The target is the molecular chaperone TorD from Bryobacterales: MIGSMDQRQLLARQATLLGQAFLVADPRRLAPPDDPGDPESPHAALCDEILLAQGAPEPAEIEYTRLFLSPDGAPCSPWQSTYDPEPRLMGPAHHSALDWYRRYGAEPSTANEPADHLGLLLLFFAQLLANDEDRQTIQQFRAQHLDWSVTLLEKMKAEARHPLHLALARATLSLLTALASEA

The starting design is a 71-residue minibinder: MKSYLITAKSEEELFEKIKKILKERFGIDVESEEELKEALRKMSESGLVLTLMLFKSKNGEKVSATITFLD

The predicted pose of the binder on its target:
């Protein structure tokens, strides 16, 4: 699936939108593509839900905060290290992500997020794909820094009260499935 | 509003591509990489740039940026 350059560019654009959707609460700040491809795909459904939410953004903003940012314990923590056997912010997964970014000279402008935020991981992964990095590198990053998110994404499917975040979870799971089939 | 995933064979080529976008969409002229970075930072602070991540390929052949601009 990710053997062709065109397929990698498609997946890179999908991963970019997913990463942005995990990083911002306001759907008006998201830019789904004019042509999302297969209209029955989870990616196309996410694009539709983003456009719908842009017309009435406050419920989506409130739900984002509840799911990911609640100060009393968000049900869907977006930081990989909170899913480790000994969960804590800025744990080993955070340092591993920083090491990956440093190897590629990467510096996200959303600088206040810990490096293991799923949104940042997806933006970085999109760039691995877009720059045609070798298959072993892509699969190593997927295994180390993306596969954990299945736990988060299943929690999102169970907890989401807004169709945007349900669609986001489904589209992200679809991307991971496509990547796993290339292993 | 437009999202860009921009690739180039060098940082200079990437800079020229981003510089062209700033000129064409926002009328912003920058002459150096330092001026470009400062312009993007100010645009981010004012809400005109949503996301920015720079990247240098480890195979040595490419650089890229992910940028979303708001209108």
């Amino acid at each position: 699936m990710i053997g062709s350059m065109d397929q990698r560019q498609l997946l890179a654009r999908q991963a970019t939108l997913l990463g942005q959707a995990f990083l911002v609460a306001d759907p008006r700040r998201l830019a789904p593509p004019d042509d999302p491809g297969d209209p029955e795909s989870p990616h196309a459904a996410l694009c539709d839900e983003i456009l719908l939410a842009q017309g009435a953004p406050e419920p989506a903003e409130i739900e984002y905060t509840r799911l990911f940012l609640s100060p009393d314990g968000a049900p869907c923590s977006p930081w990989q290290s909170t899913y480790d056997p000994e969960p804590r912010l800025m744990g080993p997964a955070h340092h591993s992500a920083l090491d990956w970014y440093r190897r590629y000279g990467a510096e996200p402008s959303t600088a206040n997020e810990p490096a293991d935020h799923l949104g940042l991981l997806l933006l970085f992964f999109a760039q691995l794909l877009a720059n045609d990095e070798d298959r072993q590198t892509i699969q190593q990053f997927r295994a180390q820094h993306l596969d954990w998110s299945v736990t988060l994404l299943e929690k999102m499917k169970a907890e989401a009260r807004h169709p945007l975040h349900l669609a986001l979870a489904r589209a992200t799971l679809s991307l991971l499935t496509a990547l796993a089939s290339e292993a | 509003m437009k999202s860009y995933l921009i690739t180039a064979k060098s940082e200079e080529e990437l800079f020229e591509k981003i510089k062209k976008i700033l000129k064409e969409r926002f009328g912003i002229d920058v002459e150096s990489e330092e001026e470009l970075k400062e312009a993007l930072r100010k645009m981010s602070e004012s809400g005109l740039v949503l996301t920015l991540m720079l990247f240098k390929s480890k195979n040595g052949e490419k650089v890229s940026a992910t940028i979303t601009f708001l209108d």

The site on TorD is largely helical. It mixes nonpolar residues such as Leu23, Leu123 and Phe124 with polar ones such as Gln20, Gln127 and Asn131, and includes loops around Ala106 and Glu133. All structures and outcomes here are computed predictions, untested by experiment.

## Variant 1: L50I

Problem: The starting design has no reliable placement on TorD, so Leu50, in its second strand, has no assignable partners. What does L50I do?

Solution: It is expected to make little difference. The binder still fails to settle, and the start remains the current lead.

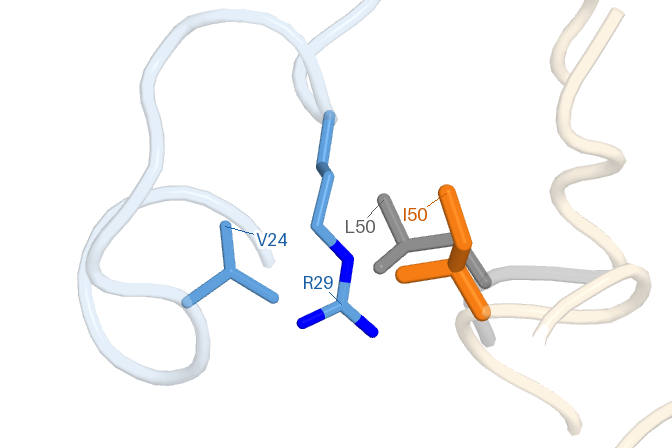
L50I near target Val24 and Arg29, with the old side chain gray, the new one orange and target residues blue. Here and below, any dashes link polar atoms that lie close in one sampled model; some don't hold up in repeat predictions, and the text doesn't count them.

## Variant 2: K58H

Problem: Binder Lys58 lies in a loop, also without defined partners. How does K58H fare?

Solution: This mutation is expected to help, and it is kept. His58 rests against target Arg103 and Tyr104, hydrogen-bonds to the Arg103 backbone, and uses its own backbone to bond with target Glu133. A compact ring may fit here better than a flexible lysine.

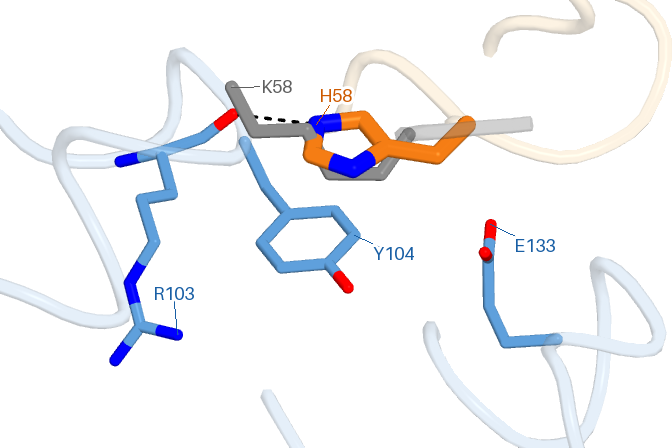
K58H with target Arg103, Tyr104 and Glu133.

## Variant 3: L70G

Problem: Leu70, in the binder's tail, makes no lasting contact with TorD. What follows when L70G removes its side chain?

Solution: The change is expected to help greatly and joins the current lead. Gly70 only grazes target Arg29, but binder Leu50, Thr51 and Met53 gain packing against target Val24, Leu23 and Ala106, respectively. Thr51 gives up target Gln20, and binder Leu5 leaves target Ala130. Perhaps a smaller, more flexible tail lets the binder reseat.

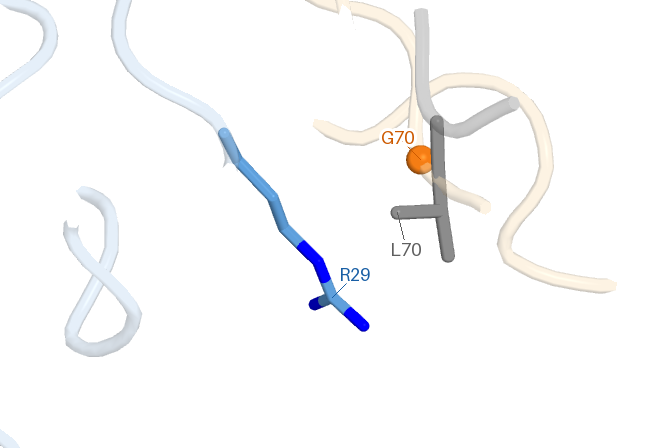
L70G near target Arg29, with the old binder laid onto the new pose.

## Variant 4: K56E

Problem: Binder Lys56, in the second strand, shares a backbone-to-backbone hydrogen bond with target Tyr104. Does reversing its charge with K56E matter?

Solution: It is expected to hurt badly, so lysine stays. The binder no longer has a dependable pose. Charge may matter here, though the backbone contact alone does not explain why.

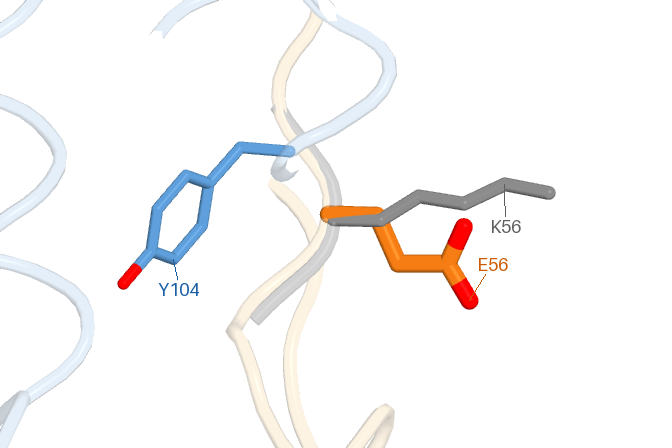
K56E beside target Tyr104.

## Variant 5: F55Y

Problem: Phe55, on the same binder strand, nestles among target Tyr104, Phe124, Gln127, Leu128 and Asn131. What comes of adding a hydroxyl with F55Y?

Solution: The addition is expected to hurt severely and is dropped. Tyr55 keeps that packing and hydrogen-bonds to target Glu133, while binder Met53 reaches target Pro108. However, binder Ser57 loses its bond to Glu133, and His58 its bond to target Arg103. The hydroxyl may compete with the neighboring binder loop.

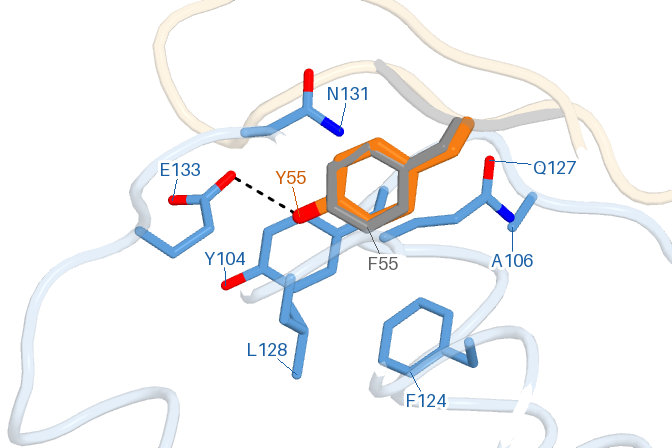
F55Y among target Tyr104, Phe124, Gln127, Leu128, Asn131 and Glu133.

## Variant 6: L52F

Problem: Binder Leu52, also in the second strand, lies against target Ser109, and their backbones hydrogen-bond. What is the effect of L52F?

Solution: The larger residue is expected to hurt, and leucine is retained. The backbone bond survives but the packing goes, suggesting that the ring fits less well.

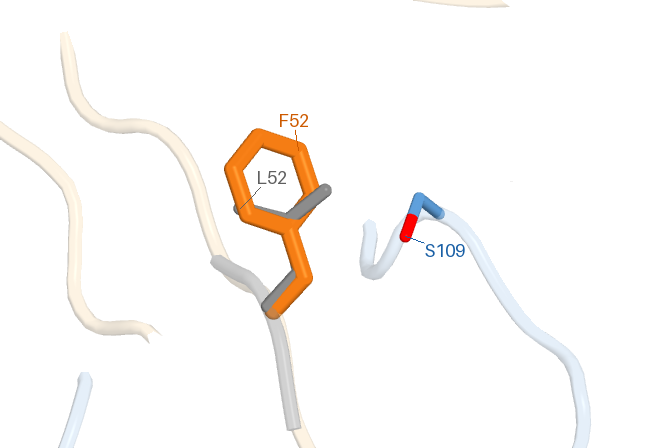
L52F beside target Ser109.

## Variant 7: L52T

Problem: What if L52T puts a small, polar residue beside target Ser109 instead?

Solution: This is expected to hurt a great deal, so Leu52 stays. Thr52 keeps the backbone bond and adds packing and hydrogen bonds with target Thr110, yet binder Thr51 loses target Leu23. The local gains may pull the strand out of position.

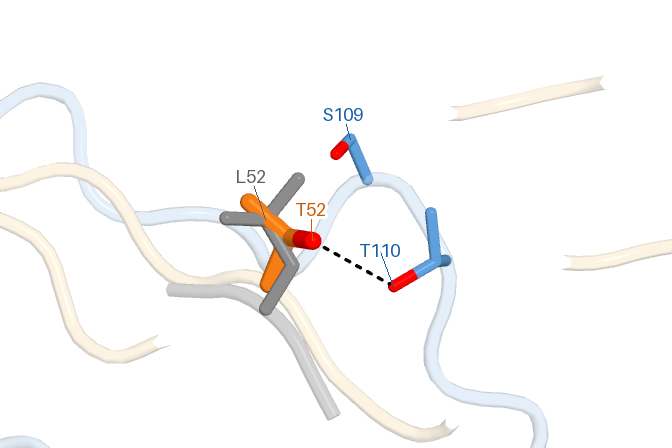
L52T with target Ser109 and Thr110.

## Variant 8: D71E

Problem: The binder's terminal Asp71 forms a salt bridge with target Arg29. What happens when D71E lengthens the side chain?

Solution: Little change is expected, and the current lead stands. Glu71 merely brushes Arg29, so this bridge probably contributes little.

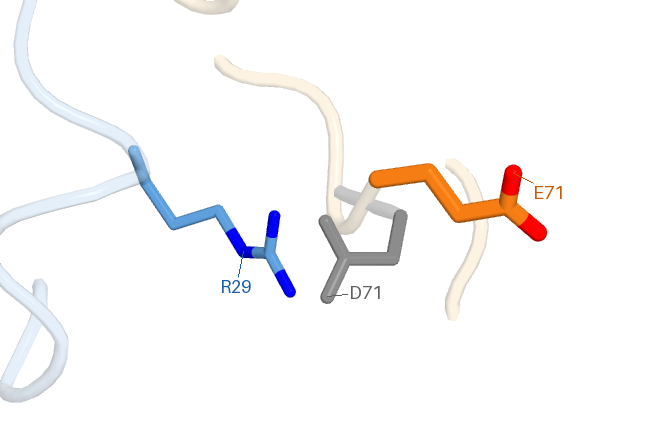
D71E near target Arg29.

## Variant 9: S3N

Problem: Ser3, in the binder's opening loop, hydrogen-bonds to target Gln20 and the backbone of target Arg29. How does S3N compare?

Solution: Asparagine is expected to help and is carried forward. Asn3 has no persistent partner on TorD, so the contacts leave this gain unexplained.

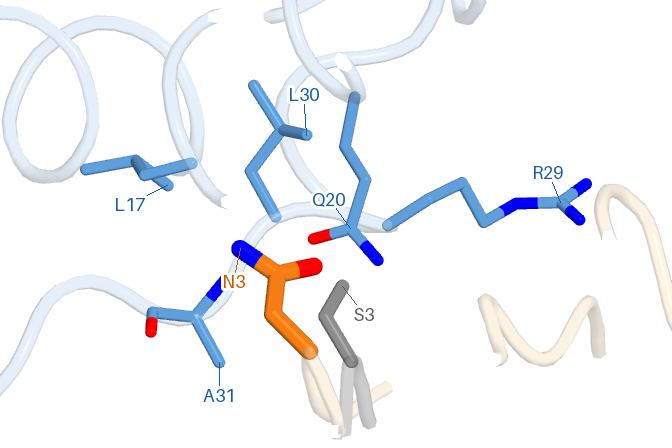
S3N with target Leu17, Gln20, Arg29, Leu30 and Ala31.

## Variant 10: F55L

Problem: Binder Phe55 now touches target Glu133 as well as its earlier partners. Where does F55L, nonpolar but smaller, leave the design?

Solution: Losing the ring is expected to hurt sharply, and Phe55 remains. Leu55 misses target Leu128, Asn131 and Glu133. Binder Met53 shifts its contacts and His58 loses its bond to target Arg103, although binder Lys37 and Leu54 pick up target Glu107. Leucine seems too small to span this patch.

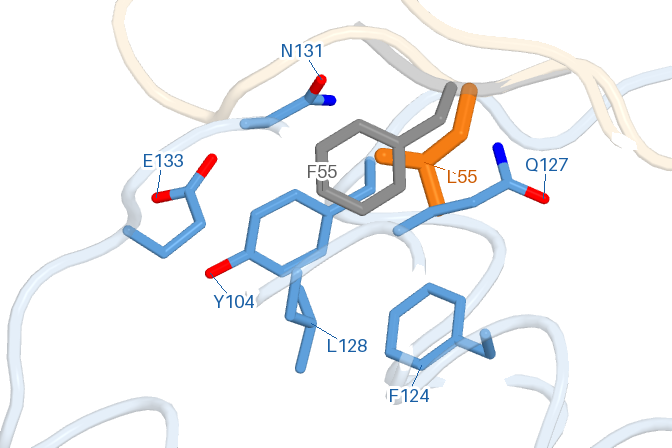
F55L among target Tyr104, Phe124, Gln127, Leu128, Asn131 and Glu133.

## Variant 11: K56E

Problem: Binder Lys56 still pairs with the backbone of target Tyr104. What does K56E do with Asn3 in place?

Solution: Again it is expected to hurt badly and is discarded. This time the backbone bond holds and binder Leu52 gains contacts with target Ser109, but binder Ser44 loses target Thr110 and binder Ile67 its bond to target Gln20. Repulsion from acidic target residues might contribute to both results.

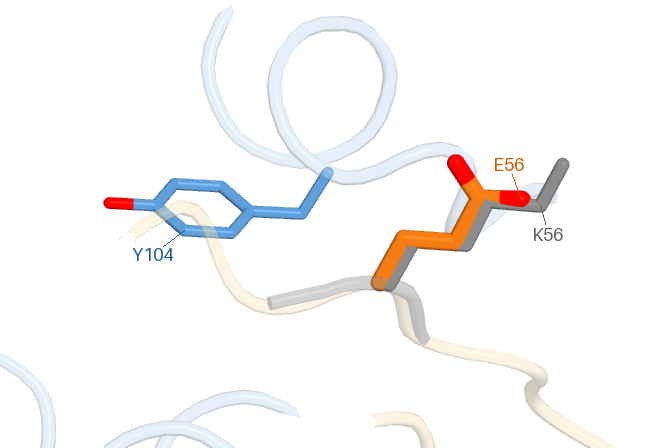
K56E next to target Tyr104.

## Variant 12: K2E

Problem: Lys2, in the binder's opening loop, just skims target Ala31. How does the charge reversal K2E play out?

Solution: The expected effect is roughly neutral, and Lys2 stays. Glu2 makes no steady contact, consistent with a peripheral position.

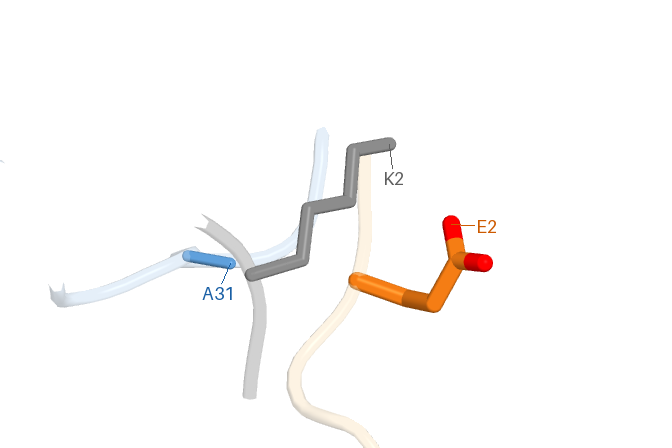
K2E near target Ala31, with the old binder laid onto the new pose.

## Variant 13: M1E

Problem: Met1, at the binder's tip, lightly touches target Arg28, Arg29 and Ala31. What does an acid bring in M1E?

Solution: It is expected neither to help nor to hurt appreciably, leaving the current lead unchanged. Glu1 only grazes Ala31, which binder Asn3 now packs against. No salt bridge appears, possibly because the terminus is mobile.

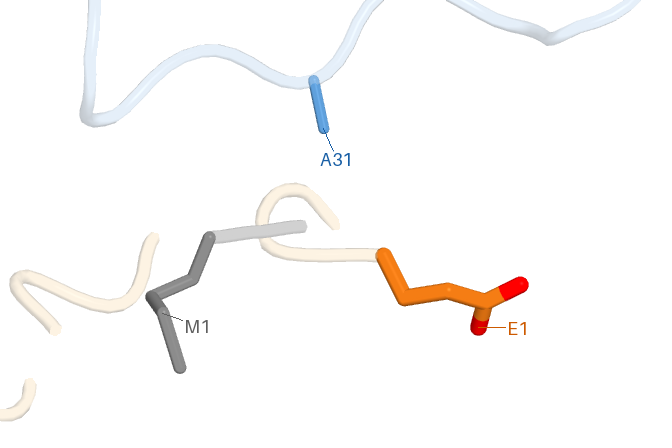
M1E near target Ala31, with the old binder laid onto the new pose.

## Variant 14: I67H

Problem: Ile67, in the binder's third strand, hydrogen-bonds through its backbone to target Gln20. What results from I67H?

Solution: Histidine is expected to hurt heavily and is not kept. No reliable pose remains. Isoleucine may support the binder's own fold, though its target contact cannot establish that.

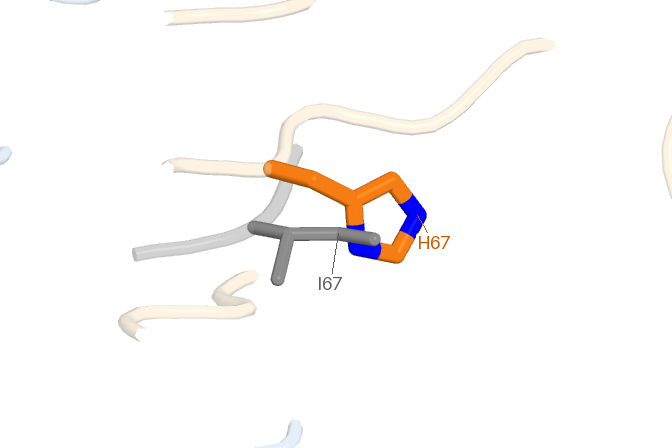
I67H, with no target residue close enough to draw.

## Variant 15: L5T

Problem: In the current lead, first-strand Leu5 lies against target Ala12, Thr16 and Ala130. How does L5T perform?

Solution: The swap is expected to hurt greatly, so Leu5 stays. Thr5 retains only a faint touch on Thr16. Binder Ala65 and Thr66 lose target Gln127, and Thr66 also loses target Leu123, while binder loops gain contacts with target Arg29 and Asn131. Threonine may lack the reach or shape to seat the sheet.

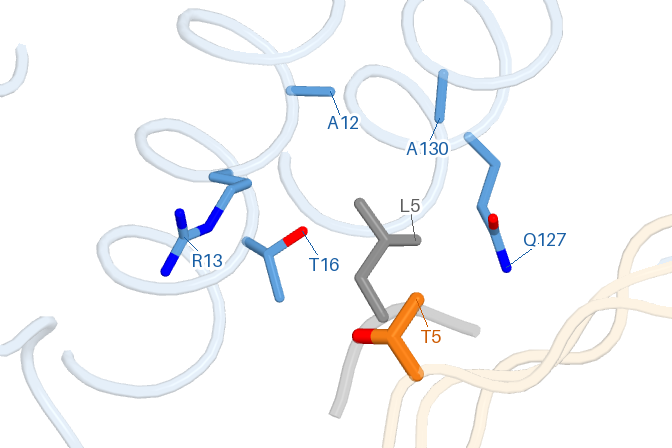
L5T with target Ala12, Arg13, Thr16, Gln127 and Ala130.

## Variant 16: L5I

Problem: Facing the same target residues, L5I preserves leucine's size and nonpolar character but moves its branch. What is the outcome?

Solution: This too is expected to hurt severely, and the binder loses its defined placement. Isoleucine and threonine both branch next to the backbone, suggesting that leucine's shape matters.

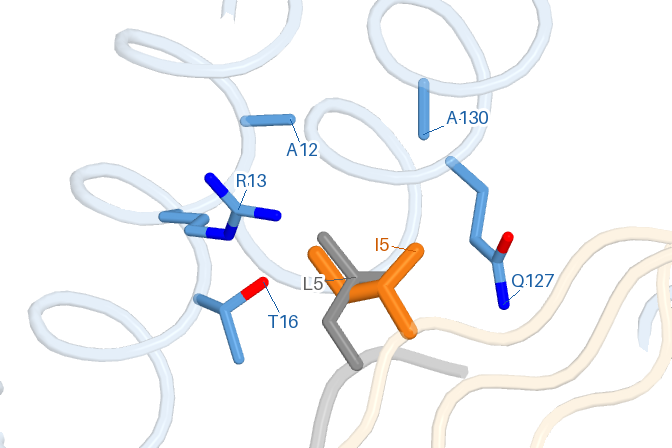
L5I with target Ala12, Arg13, Thr16, Gln127 and Ala130.

## What TorD wants from a binder

The best design carries S3N/K58H/L70G, which together are expected to help greatly over the start and give a confidently predicted interface: MKNYLITAKSEEELFEKIKKILKERFGIDVESEEELKEALRKMSESGLVLTLMLFKSHNGEKVSATITFGD

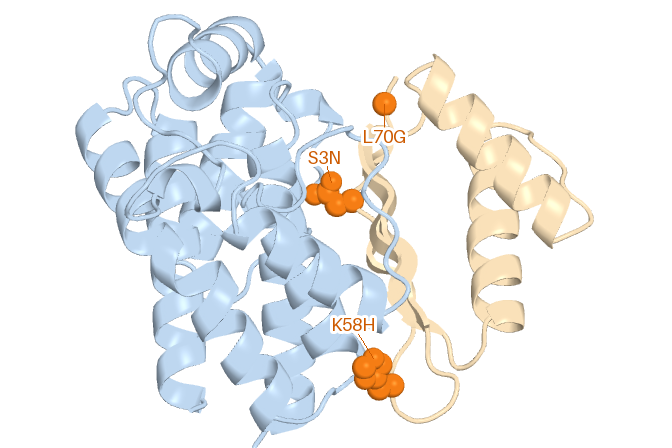
The final complex, with the target pale blue, the binder pale orange and side chains that differ from the start as orange spheres.

The predictions favor binder strands with closely fitted nonpolar side chains: Phe55 against target Tyr104, Phe124 and Leu128, and Leu5 against target Ala12, Thr16 and Ala130. Binder Met53, never varied, covers target Ala106, Leu120, Leu123 and Phe124. Around these, binder His58 engages target Arg103, Tyr104 and Glu133, while the third strand hydrogen-bonds to target Gln20, Gln127 and Asn131.

In the binder, they also favor Asn3 and Gly70, and keeping Leu52, Lys56 and Ile67, while the acidic substitutions tried at the termini matter little. They disfavor tyrosine or leucine at 55, early branching at 5, phenylalanine or threonine at 52, glutamate at 56 and histidine at 67. An added hydrogen bond is best judged alongside what the rest of the interface loses.